Designing a nanobody against a Halococcus phage repressor protein

A tryptophan in a surface loop is the landmark of this site on the phage repressor protein from Halococcus. A lysine lies two residues along, and a short helix follows. The binder is a nanobody, a single antibody domain whose variable loops are called CDRs. All structures and binding effects described here come from computation, and none is a laboratory measurement.

Target sequence, possibly one domain of the protein: MDYPILQFLADLDGYWIKPASMCLNLPYGRQAVASHCATLAEHGLVERHTDVAAYRIVEKGRAYLQNELSVEDLRETSDENDKDEDEDGDESG

Starting nanobody: QVQLVESGGGLVQAGGSLRLSCAASGSLSRNGIMGWYRQAPGKERELVAAIDYDGRTDYADSVKGRFTISRDNAKNTVYLQMNSLKPEDTAVYYCNFEDDIIPPGGEPGPEYWGKGTPVTVSS

Here is the predicted structure of the unmutated complex.
């Protein structure tokens, strides 16, 4: 849920988006979107508008989104951790 | 200034249908969401259904499959078709308009509410 919300907000960079508008474009209910936006704001990934319940992504949220993509790109094709003991040793940060 | 005027409320038997209308006087932003909210006595106002200019919709779980929101952009009018009505649908129904986005550096757009139209569903 968090990734689709962050990506949607990142695509509308700089705009403040209300949960009502997000749930018209995402497969989530209005209360679920509103709750997640509040949680993302508490974690500093999005900012809440001072006057209305509207949200926009901030630098920390963009970095989080990019870090998620980078981690996924660096993973081998496997969801199987059975073979993966040596993979953490292969990755240099 | 925009005024929202609801109509179509009334008394209806359970299992019946009603069609609510909300006409706007004046110009509305194309970036806005029109919606229906309802408030039963002693309860908080809750979203029933919403629709944007392009026709994307959202519904409260309690009304999905029974209520249909639609919009006529040429007439600046939104409709709520309410089928299979239940006593728990009894409430005052309010029409709402608000902008769904705020540009960078901009201010929130105006929000408008109708005066409400009562709906009573008898068992």
């Amino acid at each position: 849920m968090d990734y689709p919300i962050l990506q949607f907000l990142a695509d509308l960079d700089g705009y403040w988006i209300k949960p009502a508008s997000m749930c018209l474009n995402l497969p989530y209910g209005r209360q679920a979107v509103a709750s997640h936006c509040a949680t993302l704001a508490e974690h500093g990934l999005v900012e809440r508008h001072t006057d209305v319940a509207a949200y926009r992504i901030v630098e920390k949220g963009r970095a989080y989104l990019q870090n998620e993509l980078s981690v996924e790109d660096l993973r081998e094709t496997s969801d199987e951790n059975d073979k993966d003991e040596d993979e953490d040793g292969d990755e240099s940060g | 200034q925009v005024q929202l005027v609801e109509s179509g409320g009334g008394l209806v038997q359970a299992g019946g249908s009603l069609r609510l209308s909300c006409a706007a006087s004046g110009s509305l932003s194309r970036n806005g969401i029109m919606g229906w909210y309802r408030q039963a006595p002693g309860k908080e106002r809750e979203l029933v259904a919403a629709i944007d200019y392009d026709g994307r919709t959202d519904y409260a779980d309690s009304v999905k499959g029974r209520f249909t929101i639609s919009r006529d952009n040429a007439k600046n009018t939104v409709y709520l078709q309410m089928n299979s009505l239940k006593p728990e649908d009894t409430a005052v129904y309010y029409c709402n308009f608000e902008d769904d986005i705020i540009p960078p550096g901009g201010e929130p757009g105006p929000e408008y509410w109708g005066k409400g139209t009562p709906v009573t569903v008898s068992s």

Numbering is sequential along each chain and follows no antibody scheme. At the start, the nanobody's CDR3 runs along the target loop from G14 to K18, forming backbone hydrogen bonds with target W16 and K18. CDR1 and CDR2 meet the helix carrying target A20, S21, C23 and L24, while framework residues Y37 and L47 meet target R30. Each variant makes its substitutions in the nanobody and is compared with the working design, the best so far.

Variant 1. D58F+P104N changes two separate patches: D58 in CDR2 rests on target C23, and P104 in CDR3 lies against target G14 and Y15. The calculation disfavors the pair. No reliable pose emerges, so the new contacts are unknown. Asparagine may loosen a loop that proline holds in shape, or phenylalanine may be too bulky beside the helix.

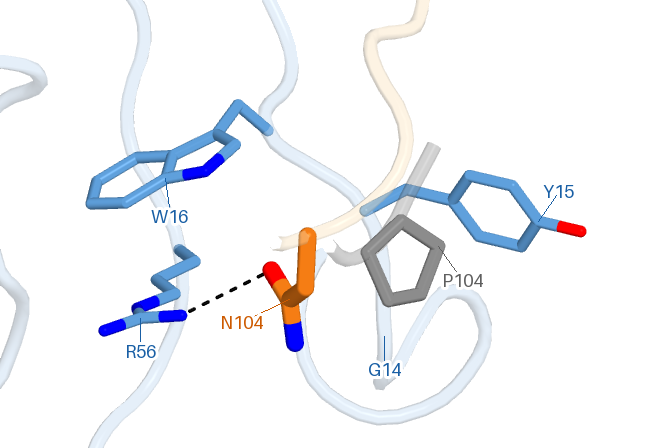
P104N near target G14, Y15 and W16, with the old side chain gray, the new one orange and target residues blue. Here and below, any dashes link polar atoms that lie close in one sampled model; the description keeps to bonds found in a majority of the models.

Variant 2. In D58R+I102V, the residues replaced are D58, on target C23, and I102, which packs against target W16 and shares backbone hydrogen bonding with it. The modelled interaction gets weaker, and the binder has no dependable placement. Arginine would bring positive charge near target R30, while valine offers the tryptophan less surface. Either could contribute.

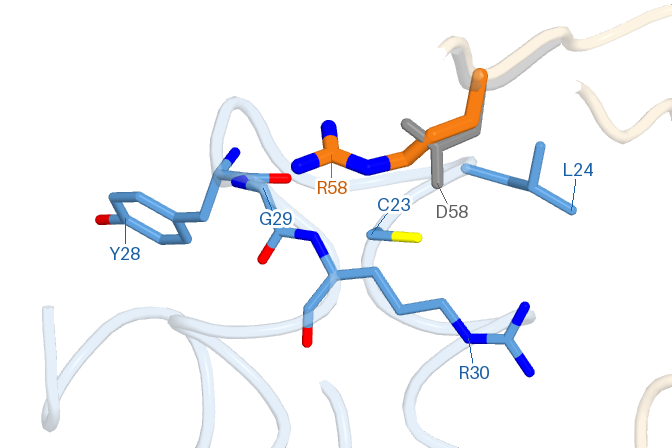
D58R laid onto the earlier design's pose, with target C23, L24 and R30.

Variant 3. D52V+R56L replaces two charged CDR2 residues that both lean on target L24. This variant is disfavored by the calculation and yields no trustworthy pose. Hydrophobic side chains seem natural partners for a leucine, but an aspartate such as D52 can also support its own loop through hydrogen bonds, a role valine could not fill.

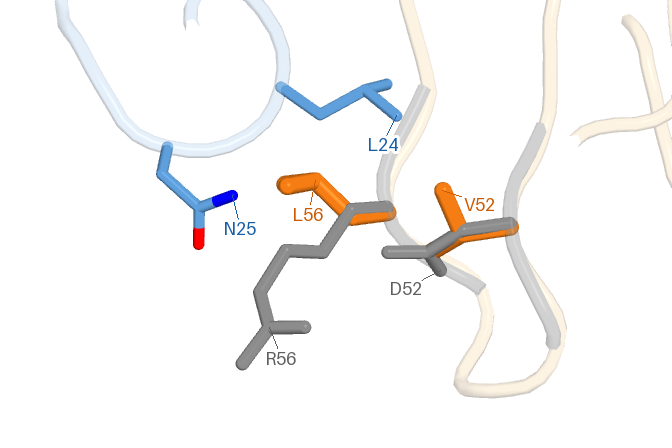
D52V+R56L laid onto the earlier design's pose, beside target L24 and N25.

Variant 4. E98D+D99Y alters the CDR3 residues facing target K18, where E98 forms a salt bridge and D99 makes a backbone hydrogen bond. The modelled interaction gets stronger, and this becomes the working design. D98 keeps the salt bridge and also packs against the lysine, while Y99 retains the backbone bond. The shorter acid may fit K18 more closely, though the two substitutions share the credit.

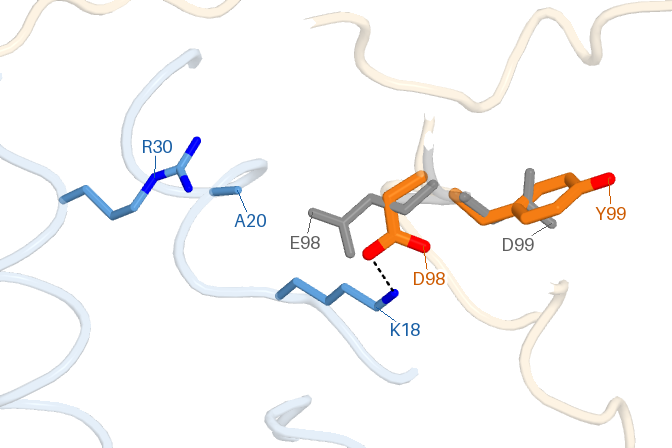
E98D+D99Y with target K18, A20 and R30.

Variant 5. I101Y+P104R acts on both CDR3 residues that lie against target Y15; I101 also touches target I17, and P104 touches target G14. The calculation strongly disfavors it, and the pose becomes uncertain. Both replacements are larger and more polar, which may suit this close packing poorly. As in variant 1, the loop also loses a stiffening proline.

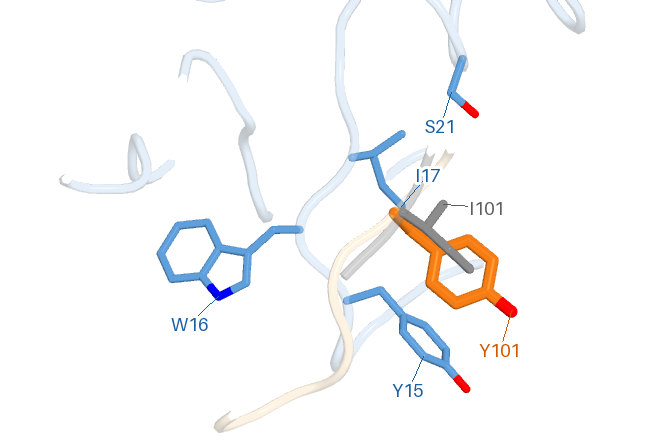
I101Y beside target Y15, W16, I17 and S21.

Variant 6. In R56L+G105D, the outgoing R56 packs on target L24 and, in the working design, hydrogen-bonds to target N25. G105 in CDR3 has no lasting target contact. The calculation favors the pair, and both are carried forward. L56 keeps the packing without the hydrogen bond, D105 makes no steady contact, and P104 gains a backbone hydrogen bond to target W16. Leucine against leucine is a plausible benefit, but D105 could help by adjusting the loop. The result also casts suspicion on D52V in variant 3.

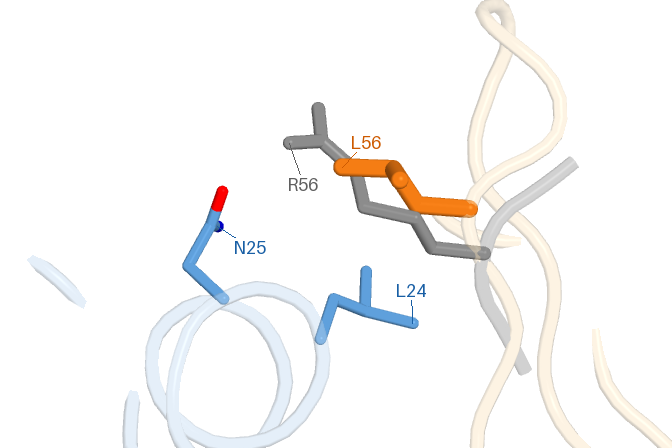
R56L beside target L24 and N25.

Variant 7. I102M+P103T replaces the isoleucine paired with target W16 and a proline that only grazes target G14, Y15 and W16. The modelled interaction gets much weaker, with no credible pose to inspect. Both new residues allow more movement than the old ones, so the segment may no longer hold its backbone in register with the target loop.

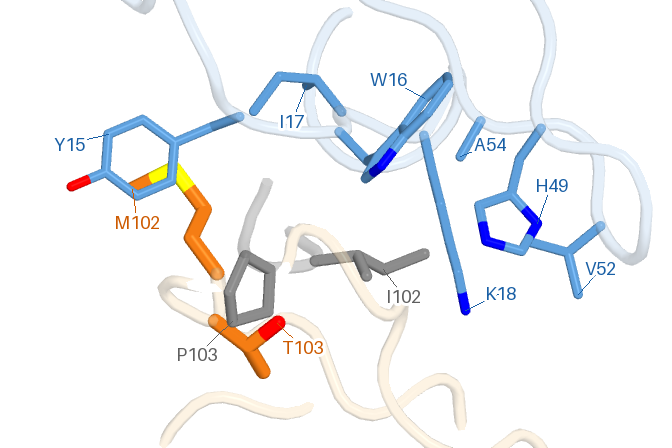
I102M+P103T with target Y15 to K18, H49, V52 and A54.

Variant 8. L56Y+D98Y puts tyrosines where L56 packs on target L24 and D98 forms its salt bridge with target K18. This is heavily disfavored by the calculation, which cannot place the binder with confidence. Tyrosine cannot supply the negative charge that complements K18, making that loss a likely cause, although added bulk at 56 may also matter.

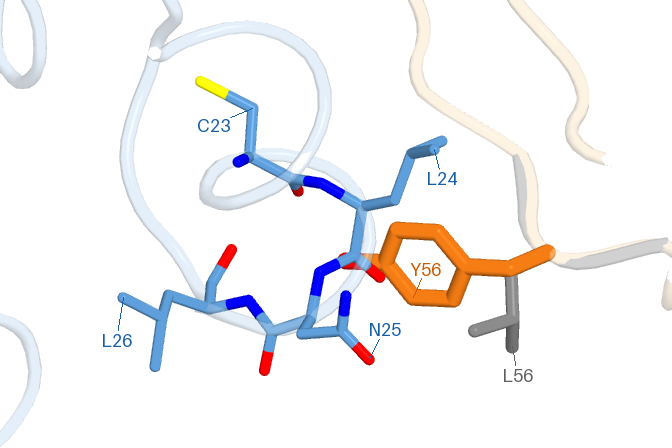
L56Y laid onto the earlier design's pose, with target C23 to L26.

Variant 9. D52T+L56V returns to the two CDR2 side chains resting on target L24. The modelled interaction weakens sharply, and no reliable pose is found. Threonine and valine both branch close to the backbone, which may strain the loop. The pair also removes the charge at 52 and shortens the reach of 56.

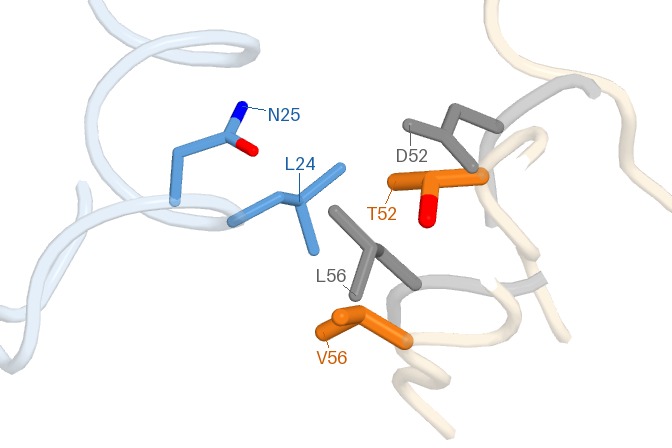
D52T+L56V beside target L24 and N25.

Variant 10. With D52E+Y99L, the affected contacts are the packing of D52 on target L24 and the backbone hydrogen bond from Y99 to target K18. The calculation disfavors the variant by a wide margin, leaving its placement unresolved. Glutamate preserves the charge at 52, so either side-chain length matters there or the loss of Y99 is costly, or both.

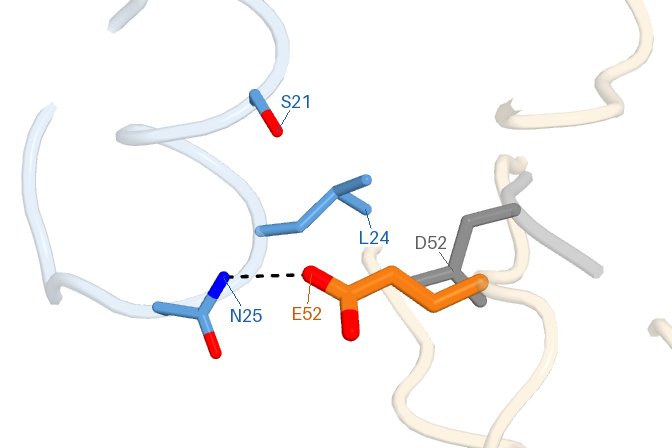
D52E near target S21, L24 and N25.

Variant 11. I101F+E107T changes I101, packed against target Y15 and I17, and E107, a CDR3 residue now without steady target contact. The modelled interaction is essentially unchanged, and the working design stays. F101 touches only Y15, and T107 finds no partner. Binder I102 gains packing on target H49 and V52, and D58 on target C23, but D100 loses its contacts with target S21 and P104 its bond to target W16. These gains and losses may simply cancel.

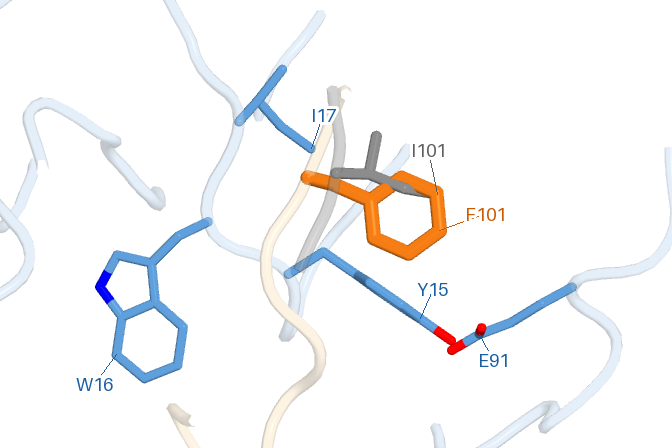
I101F with the old binder laid onto the new pose, near target Y15, W16 and I17.

Variant 12. Y99W+I101L exchanges Y99, whose backbone bonds to target K18, and I101, which lies on target Y15 and I17. The calculation disfavors it. W99 packs on target K18, V52 and A54, and L101 adds target L12 to the old contacts. However, the backbone bonds from both 99 and 100 to K18 disappear, along with the packing of I33 on target A20 and D52 on target L24. The added packing probably comes at the price of displacing the backbone.

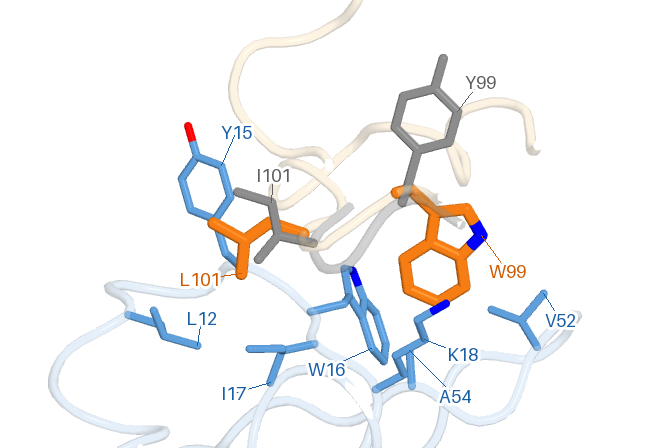
Y99W+I101L with target L12, Y15 to K18, V52 and A54.

Variant 13. Y99F+D100F replaces neighbors that both hydrogen-bond to target K18 through the backbone; D100 also packs on and hydrogen-bonds to target S21. The modelled interaction gets far weaker, and no convincing pose remains. Position 99 loses only a hydroxyl, so a large ring crowding S21 from position 100 is the more natural suspect, though this is not tested alone.

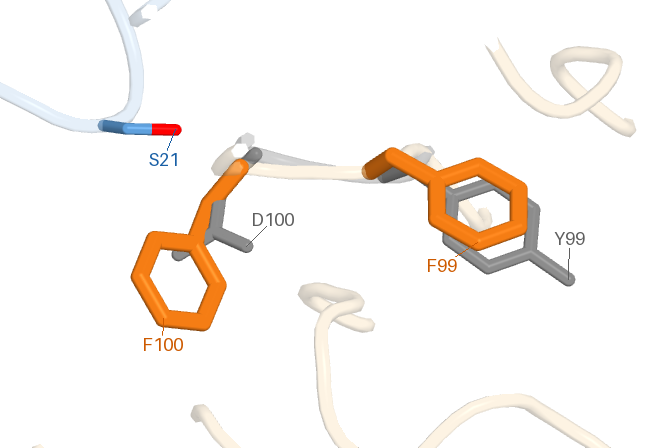
Y99F+D100F with target S21.

Variant 14. D100P+G106Q changes the same aspartate, with its contacts to target K18 and S21, and a CDR3 glycine that just brushes target H49. The calculation strongly favors this variant, which becomes the working design. P100 keeps the backbone bond to K18 and the packing on S21, but not the hydrogen bond to that serine. Q106 has no steady contact. Binder P103 now packs on target Y15 and D58 on target C23, while I33 leaves S21 and P104 loses its bond to target W16. Proline may preset the backbone for pairing, with its carbonyl still free to accept a hydrogen bond, although Q106 could also shape the loop.

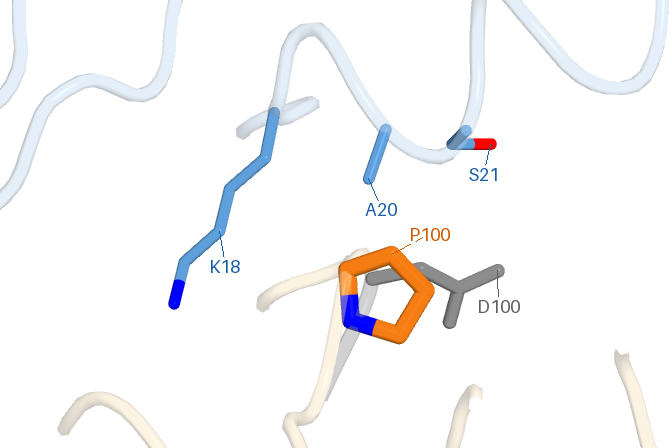
D100P beside target K18, A20 and S21.

Variant 15. L56R+Y99D restores two starting residues. L56 now only skims target L24 and N25, and Y99 holds its backbone bond to target K18. The modelled interaction gets weaker. R56 recovers the hydrogen bond to N25, but D99 hardly reaches K18, and D58 loses its packing on target C23. The recovered bond apparently cannot offset the looser fit elsewhere.

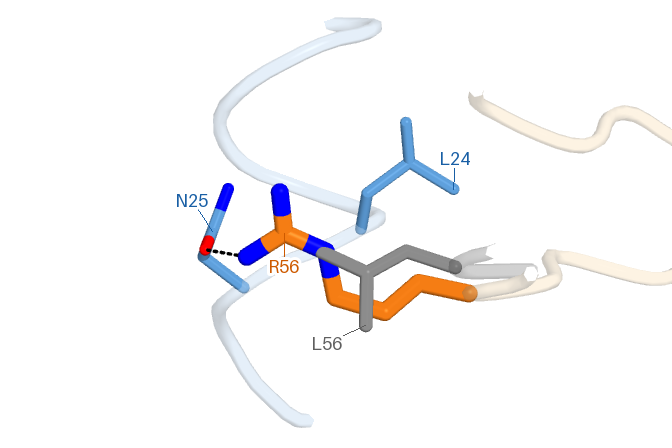
L56R beside target L24 and N25.

Variant 16. L56E+P100A replaces the leucine at the edge of target L24 and N25, and the proline that bonds to target K18 and packs on target S21. The result is strongly disfavored by the calculation. Yet A100 keeps both contacts, E56 packs on L24, and binder I33 regains S21, so the contacts do not explain the drop. Lost proline rigidity or a charge beside L24 could be responsible.

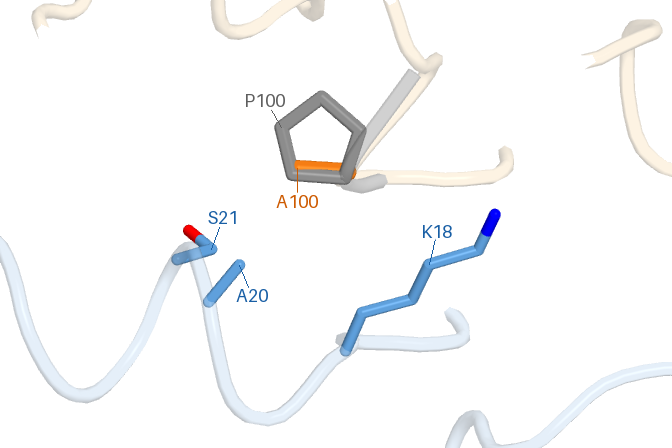
P100A beside target K18, A20 and S21.

Variant 17. P100D+I102P moves the proline two places along, changing residues that pair with the backbone of target K18 and W16 and pack on target S21 and W16. The modelled interaction becomes much weaker, with no dependable pose. Earlier designs tolerate D100, which points toward P102 as the disruption. Proline has no backbone NH to donate, so it could break the pairing with W16.

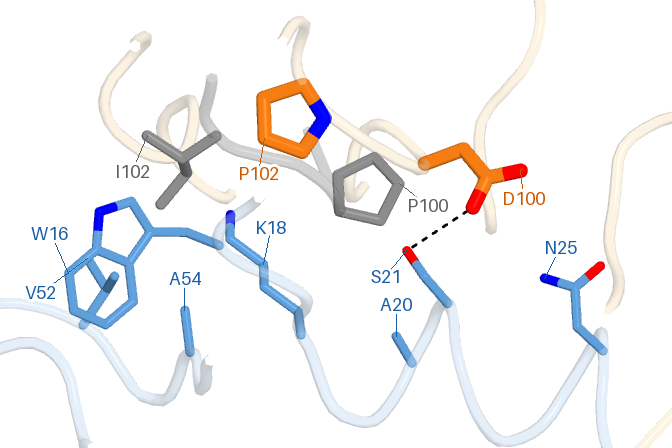
P100D+I102P with target residues including W16, K18 and S21.

Variant 18. D52Y+D58Q removes two CDR2 acids. D52 packs on target L24, while D58 now packs on target C23 and L24 and forms a salt bridge with target R30. The calculation strongly disfavors the change and gives no reliable placement. Neutral glutamine cannot keep the salt bridge, and tyrosine may crowd the helix.

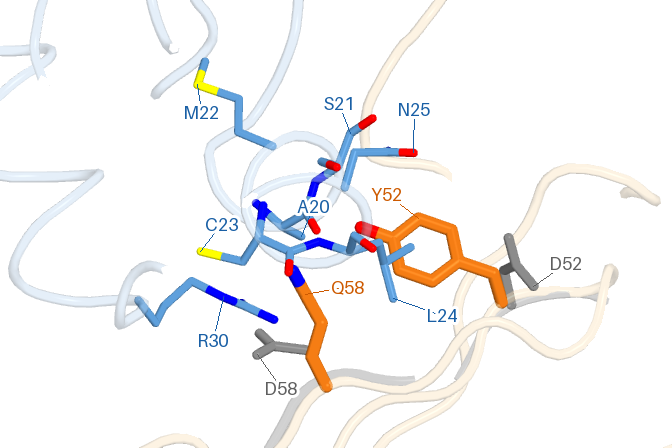
D52Y+D58Q laid onto the earlier design's pose, with target A20 to N25 and R30.

The best design overall is variant 14, which carries R56L+E98D+D99Y+D100P+G105D+G106Q. Its modelled interaction is much stronger than that of the starting nanobody, and confidence in its predicted interface is moderate.

Final nanobody: QVQLVESGGGLVQAGGSLRLSCAASGSLSRNGIMGWYRQAPGKERELVAAIDYDGLTDYADSVKGRFTISRDNAKNTVYLQMNSLKPEDTAVYYCNFDYPIIPPDQEPGPEYWGKGTPVTVSS

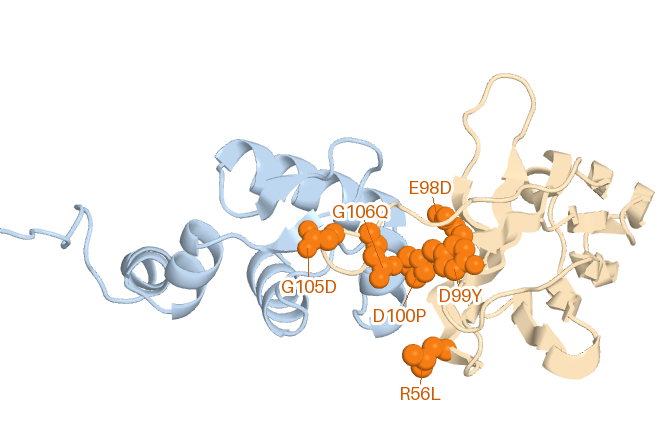
The whole final complex, with the target pale blue, the binder pale orange and side chains that differ from the start as orange spheres.

The predictions favor a binder whose CDR3 lies backbone to backbone with target W16 and K18. In this nanobody that means a short acid at 98 for K18, tyrosine at 99, and a compact, rigid proline at 100 against target S21. Hydrophobic side chains at 101 and 102, preferably isoleucines, cover target Y15, W16 and I17. Prolines at 103 and 104 pack on target Y15, and P108 meets target H49 and V52.

On the helical side, the predictions favor aspartate at 52 against target L24, leucine nearby at 56, and aspartate at 58, where it can complement target R30. Binder I33, Y37 and L47 also contact this side but are never varied.

The changes to avoid, by these calculations, are removing the acids facing target K18 and R30, crowding positions 52 and 100, replacing I102 or the CDR3 prolines, and buying side-chain packing at the expense of backbone hydrogen bonds. Because every variant pairs two substitutions, each single-position preference remains an inference.